Exploring a nanobody's interface with a sugar epimerase

The target is dTDP-4-dehydrorhamnose 3,5-epimerase from Hungatella, possibly just one domain of it. The site is a largely hydrophobic stretch of strands and neighbouring loops, and the binder is a 116-residue nanobody.

Target sequence: MGGFKFEQCGNIEGLYLVEPQVFSDERGYNLEAYHAGSFRDAGLDMVFVQDNLSMSAKGTLRGMHFQKNYQQGKLVCVVSGEVFDAVVDIRDGSRTYGQWFGTVLSAETKNMLYVPEGFAHGFLVLSDTAVFMVS

Starting binder: EVQLQASGGGLVQAGGSLRLSCAASRSLDSFFVTGWYRQAPGKQRELVASIFIFGPTVYPDSVKGRFAISRDNAENTVYLQMNSLKPEDTAVYYCNTQTFTHRSFWGQGTQVTVSS

Numbering runs sequentially along each chain, not by an antibody scheme. Every structure, gain, loss and tie here comes from computation rather than measurement. Each step mutates the running best and is compared with it.

1. Q: Binder F54, in CDR2, lies against target G63, A120, H121 and G122. Tighter or looser predicted binding after F54T?

A: Far looser, so the starting design stays. The variant cannot be placed reliably on the target. In this design, the loop may depend on the ring as an anchor.

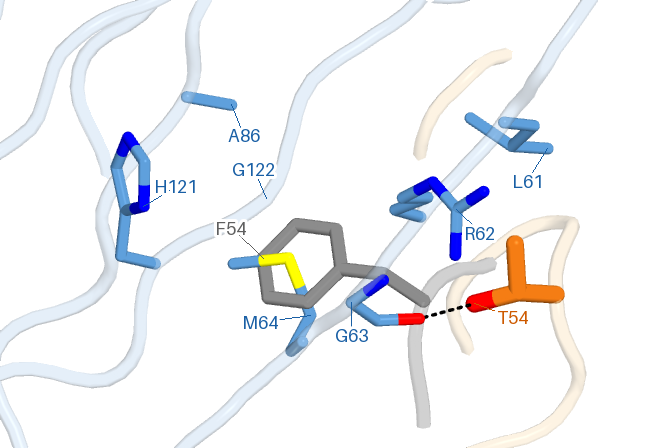
F54T near target G63, H121 and G122, with the old side chain gray, the new one orange and target residues blue. Throughout, dashed lines are the polar contacts of just the one model drawn; the text follows the consensus of the predictions, so the two can differ.

2. Q: Binder Y59 (CDR2) grazes target Y97, while F100 (CDR3) meets target F84 and L124. How would Y59M with F100R change the interaction?

A: It would strengthen it, by prediction, and both mutations enter the running best. M59 makes a backbone hydrogen bond to target Y97, and R100 keeps F84 but loses L124. Arginine can lie along an aromatic ring with its charge exposed, but neither mutation can be credited alone.

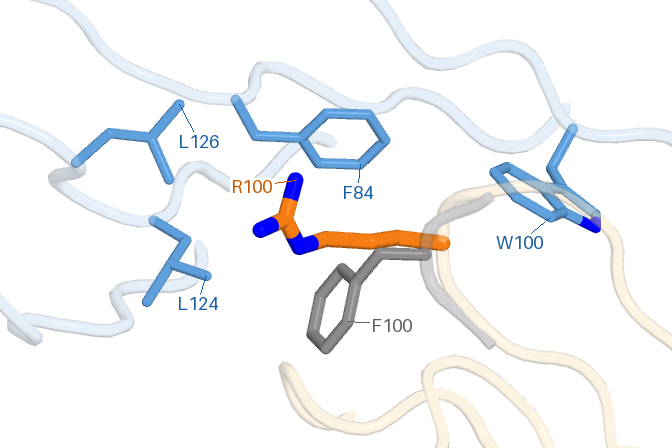
F100R beside target F84, W100, L124 and L126.

3. Q: Binder T99, in CDR3, only brushes target W100. Is T99V worth making?

A: Probably not; binding is predicted to fall sharply, and it is dropped. Valine brushes W100 too, while binder F54 loses a contact with target L61. The contacts hardly explain so large a fall.

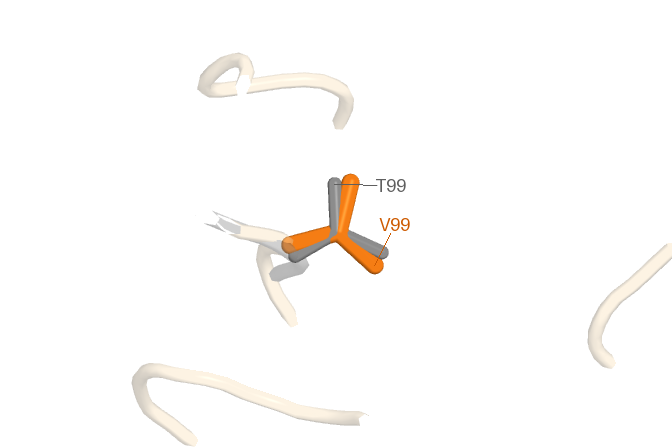
T99V, with no target residue close enough to draw.

4. Q: Binder F54 rests on target L61, G63 and A120 through G122. True or false: F54S is expected to cost some binding.

A: True, much of the predicted binding is lost, and F54 stays. No dependable binding position emerges. As in step 1, a small polar residue seems unable to replace the ring with CDR2 as it stands.

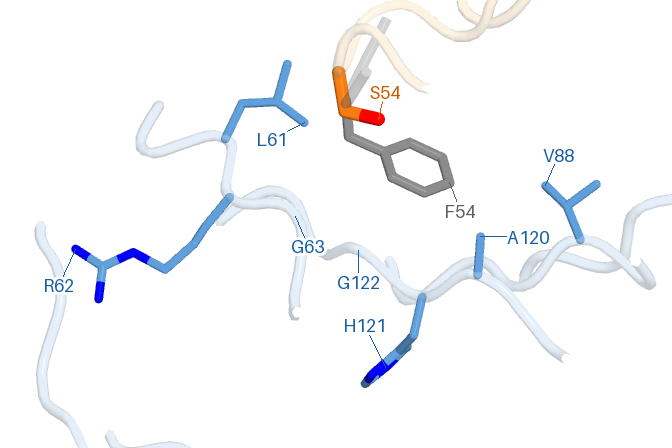
F54S laid onto the earlier design's pose, near target L61, G63 and H121.

5. Q: Binder P56, in CDR2, touches target A120. Would you expect P56F to loosen the binder's hold?

A: No, the modelled hold tightens, making this the running best. F56 reaches target M64 and I90 as well as A120. Binder F32 and F52 also gain M64 and F54 gains R62, although F54 leaves H121 and V58 leaves G98. The new ring probably completes a hydrophobic cluster around the methionine.

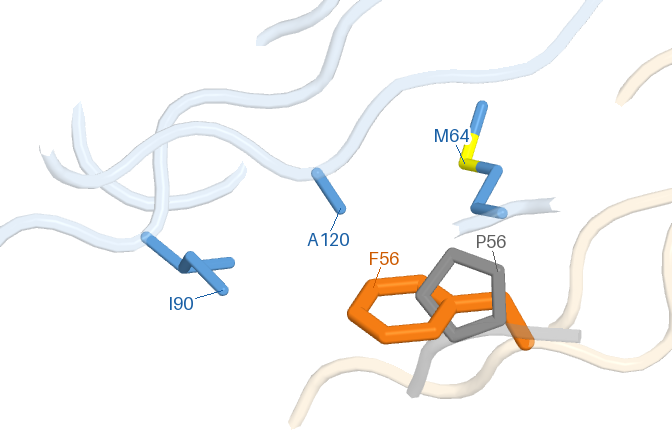
P56F among target M64, I90 and A120.

6. Q: Binder F54 now spans target L61 through M64, G122 and F123, and binder R100 meets target F84. Tighter or looser predicted binding after F54H with R100W?

A: Looser, so neither is kept. The new tryptophan touches F84 and L124, but H54 retains only L61, and binder F52 loses M64. Thinner CDR2 packing may outweigh the CDR3 gain, though the mutations are not separated.

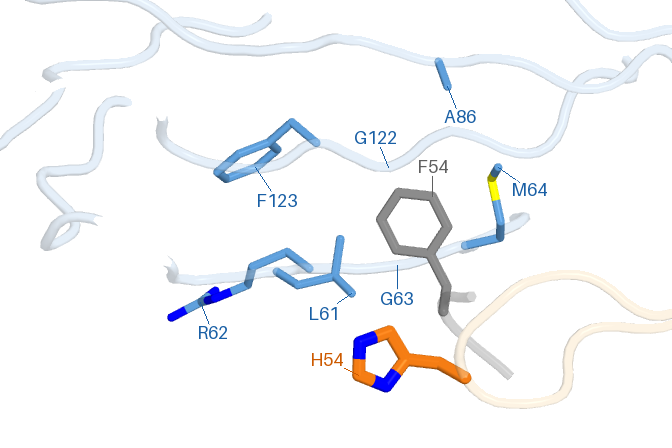
F54H near target L61, G63, M64 and F123.

7. Q: Binder V33 (CDR1) contacts target W100, and F56 contacts target M64, I90 and A120. How would V33Y with F56Y change the interaction?

A: It likely wouldn't change the predicted binding, and the running best stands. Y33 still meets W100, Y56 trades I90 for V88, and binder V58 also gains V88. An aromatic ring at 56 probably does much the same job either way.

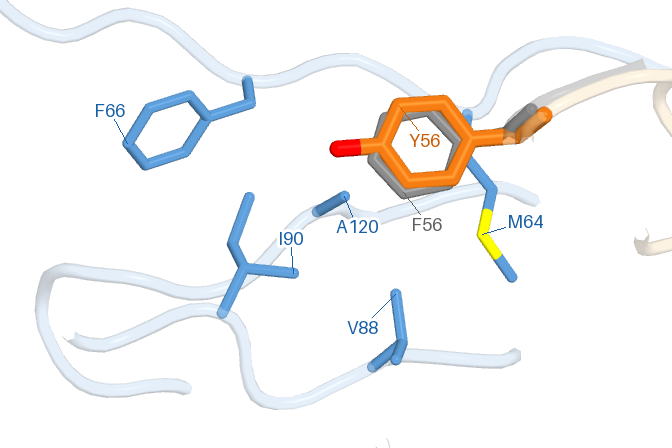
F56Y near target M64, V88, I90 and A120.

8. Q: Binder F52, in CDR2, sits against target M64, V88 and W100. Is F52I worth making?

A: Probably not; weaker binding is predicted, so F52 remains. Isoleucine keeps M64 and V88 but misses W100, and binder F54 loses R62. The shorter side chain apparently cannot span the patch.

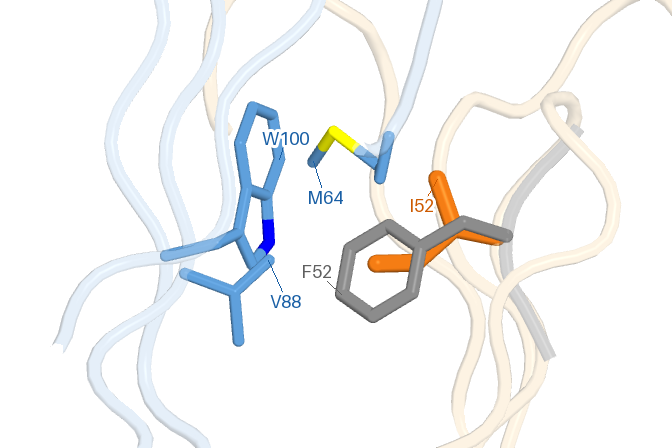
F52I beside target M64, V88 and W100.

9. Q: Binder F52 still bridges target M64, V88 and W100. True or false: F52L is expected to cost some binding.

A: True, predicted binding drops, and it is set aside. Leucine holds only M64. With step 8, this suggests that the ring's reach and flat shape matter beyond simple hydrophobicity.

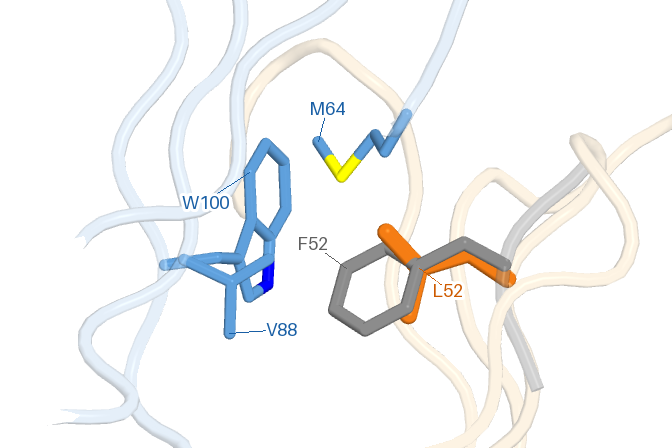
F52L beside target M64, V88 and W100.

10. Q: Binder F52 covers target M64, V88 and W100, which binder T99 also skims. Would you expect F52R with T99S to loosen the hold?

A: Yes, the predicted hold loosens greatly, and both are discarded. The modelled complex becomes uncertain. A charge in this greasy patch is a plausible cause, but T99S may contribute.

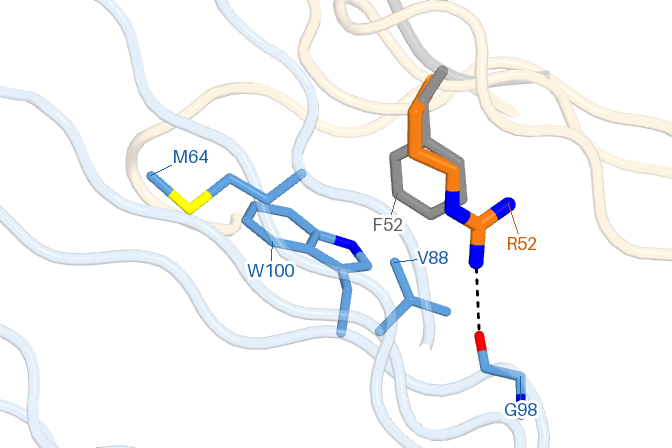
F52R near target M64, V88, G98 and W100.

11. Q: With F56 in place, binder F54 lies along target L61 through M64, G122 and F123. Tighter or looser predicted binding after F54T?

A: Tighter, and it becomes the running best. T54 touches L61 and G63 and hydrogen-bonds to the G63 backbone, while binder F56 lets go of I90. The same mutation fared very badly in step 1. Perhaps F56 now anchors the loop, freeing position 54 for a polar contact, although positions 59 and 100 have also changed since then.

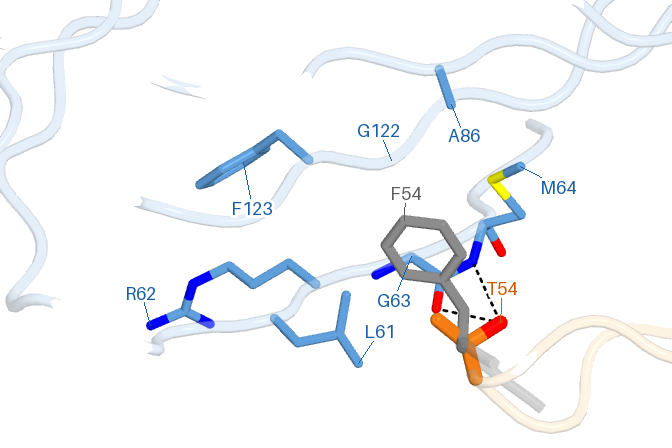
F54T near target L61, R62, G63 and M64.

12. Q: Binder F56 now leans on target M64 and A120. How would F56V change the interaction?

A: It would weaken it greatly, by prediction, so F56 is retained. Valine keeps M64 but falls short of A120. With the ring at 54 gone, the loop may rely heavily on this one.

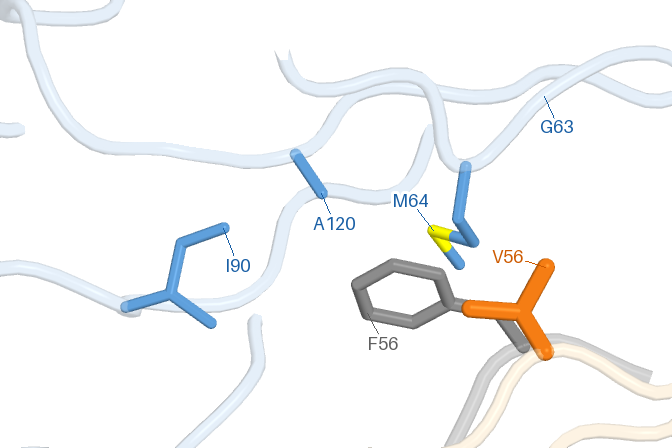
F56V near target G63, M64, I90 and A120.

13. Q: Binder M59 makes a backbone hydrogen bond to target Y97. Is going back with M59Y worth it?

A: Not for binding; little change is expected, and M59 stays. Tyrosine makes the same bond, so this side chain seems unimportant. That hints that F100R mattered more in step 2, though the surrounding design now differs.

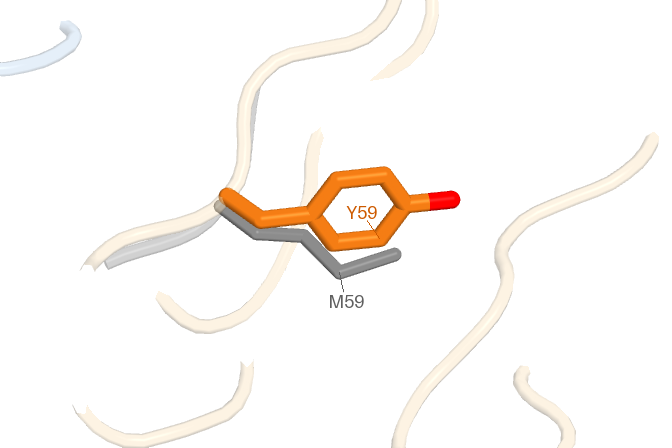
M59Y, with no target residue near enough to show.

14. Q: Binder F32, in CDR1, nestles against target M64, F84, A86 and W100, and F56 against M64 and A120. True or false: F32Y with F56L is expected to cost some binding.

A: True, the predicted loss is large, and neither is adopted. No trustworthy arrangement is found. Both mutations alter rings around target M64, so either could be responsible.

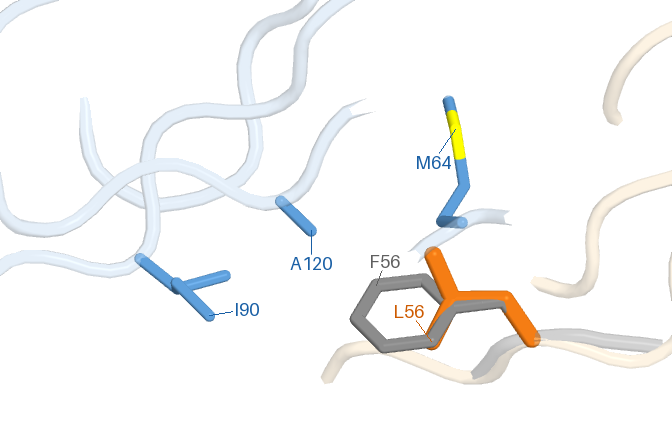
F56L laid onto the earlier design's pose, near target M64, I90 and A120.

15. Q: Binder F32 and F56 share target M64, with F32 also on F84, A86 and W100, and F56 on A120. Would you expect F32N with F56Y to loosen the hold?

A: Yes, the modelled hold is far looser, and the running best is unchanged. The binder's placement is again doubtful. Y56 seemed tolerated in step 7, so polar asparagine in a hydrophobic pocket is the likelier cause, though it is not tested alone.

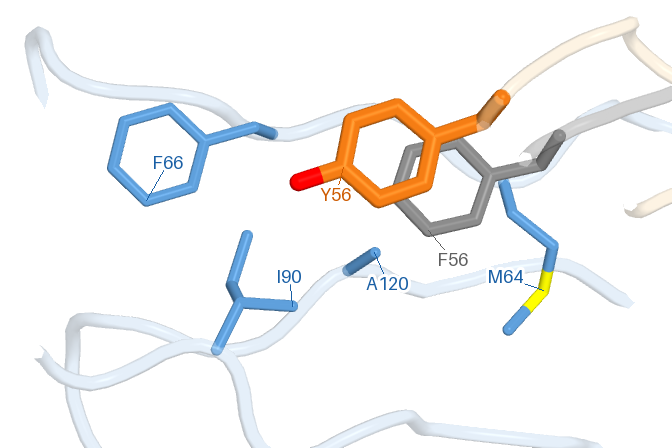
F56Y near target M64, F66, I90 and A120.

16. Q: Binder F32 occupies the pocket of target M64, F84, A86 and W100. Tighter or looser predicted binding after F32Y alone?

A: Far looser, so F32 stays. One added hydroxyl leaves no credible docked position, suggesting a snug pocket with little tolerance for polar groups. This mutation could by itself account for step 14.

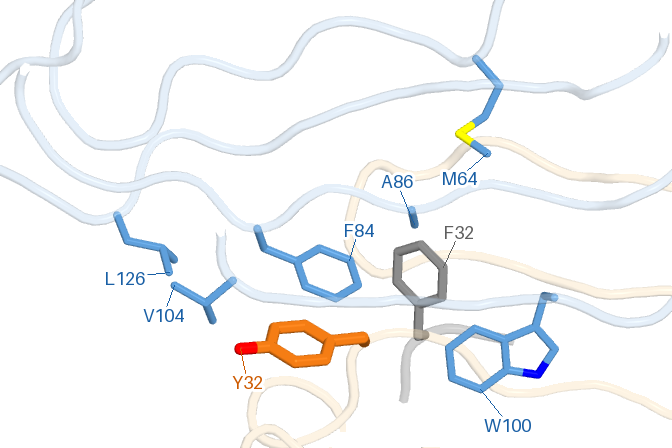
F32Y among target M64, F84, A86 and W100.

17. Q: Binder T99 makes glancing contact with target W100, and binder R100 rests on target F84. How would T99F with R100D change the interaction?

A: It would weaken it severely in the model, and both are rejected. F99 and D100 only graze target W100, and the F84 contact goes. Binder T101 picks up target W100 and F101, while binder H102 loses both, along with its hydrogen bond to the target G102 backbone. CDR3 appears to shift, and either mutation could be the cause.

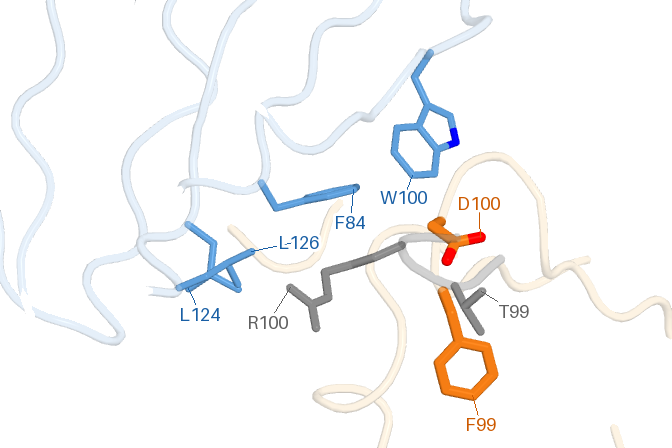
R100D and T99F near target F84, W100, L124 and L126.

The best design overall comes from step 11 and carries F54T, P56F, Y59M and F100R. It is predicted to bind far better than the start, with a confidently modelled interface.

Final binder: EVQLQASGGGLVQAGGSLRLSCAASRSLDSFFVTGWYRQAPGKQRELVASIFITGFTVMPDSVKGRFAISRDNAENTVYLQMNSLKPEDTAVYYCNTQTRTHRSFWGQGTQVTVSS

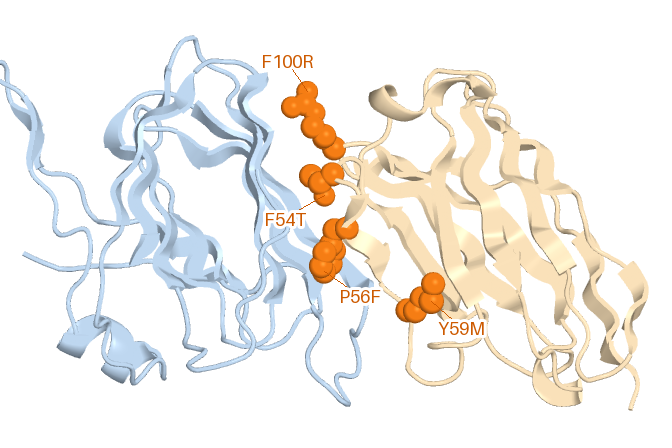
The final complex, with the target pale blue, the binder pale orange and side chains that differ from the start as orange spheres.

What does this target want from a binder? The predictions favor an aromatic cluster around target M64. Binder F32 fills the pocket by F84, A86 and W100, F52 bridges to V88 and W100, and F56 reaches A120, where tyrosine may also serve. At binder 54 they favor threonine bonded to the G63 backbone, but only in the later design containing F56.

In CDR3, they favor keeping Q98 and H102, which hydrogen-bond to target W100 and the G102 backbone, along with R100 against target F84. Binder 59 contributes through its backbone and accepts methionine or tyrosine.

They argue against polar groups at binder 32, aliphatic replacements at 52, valine at 56 and, less certainly, a charge at 52 or aspartate at 100. Binder T99 is best left alone: it makes little contact, yet every variant that changes it is predicted to bind far worse.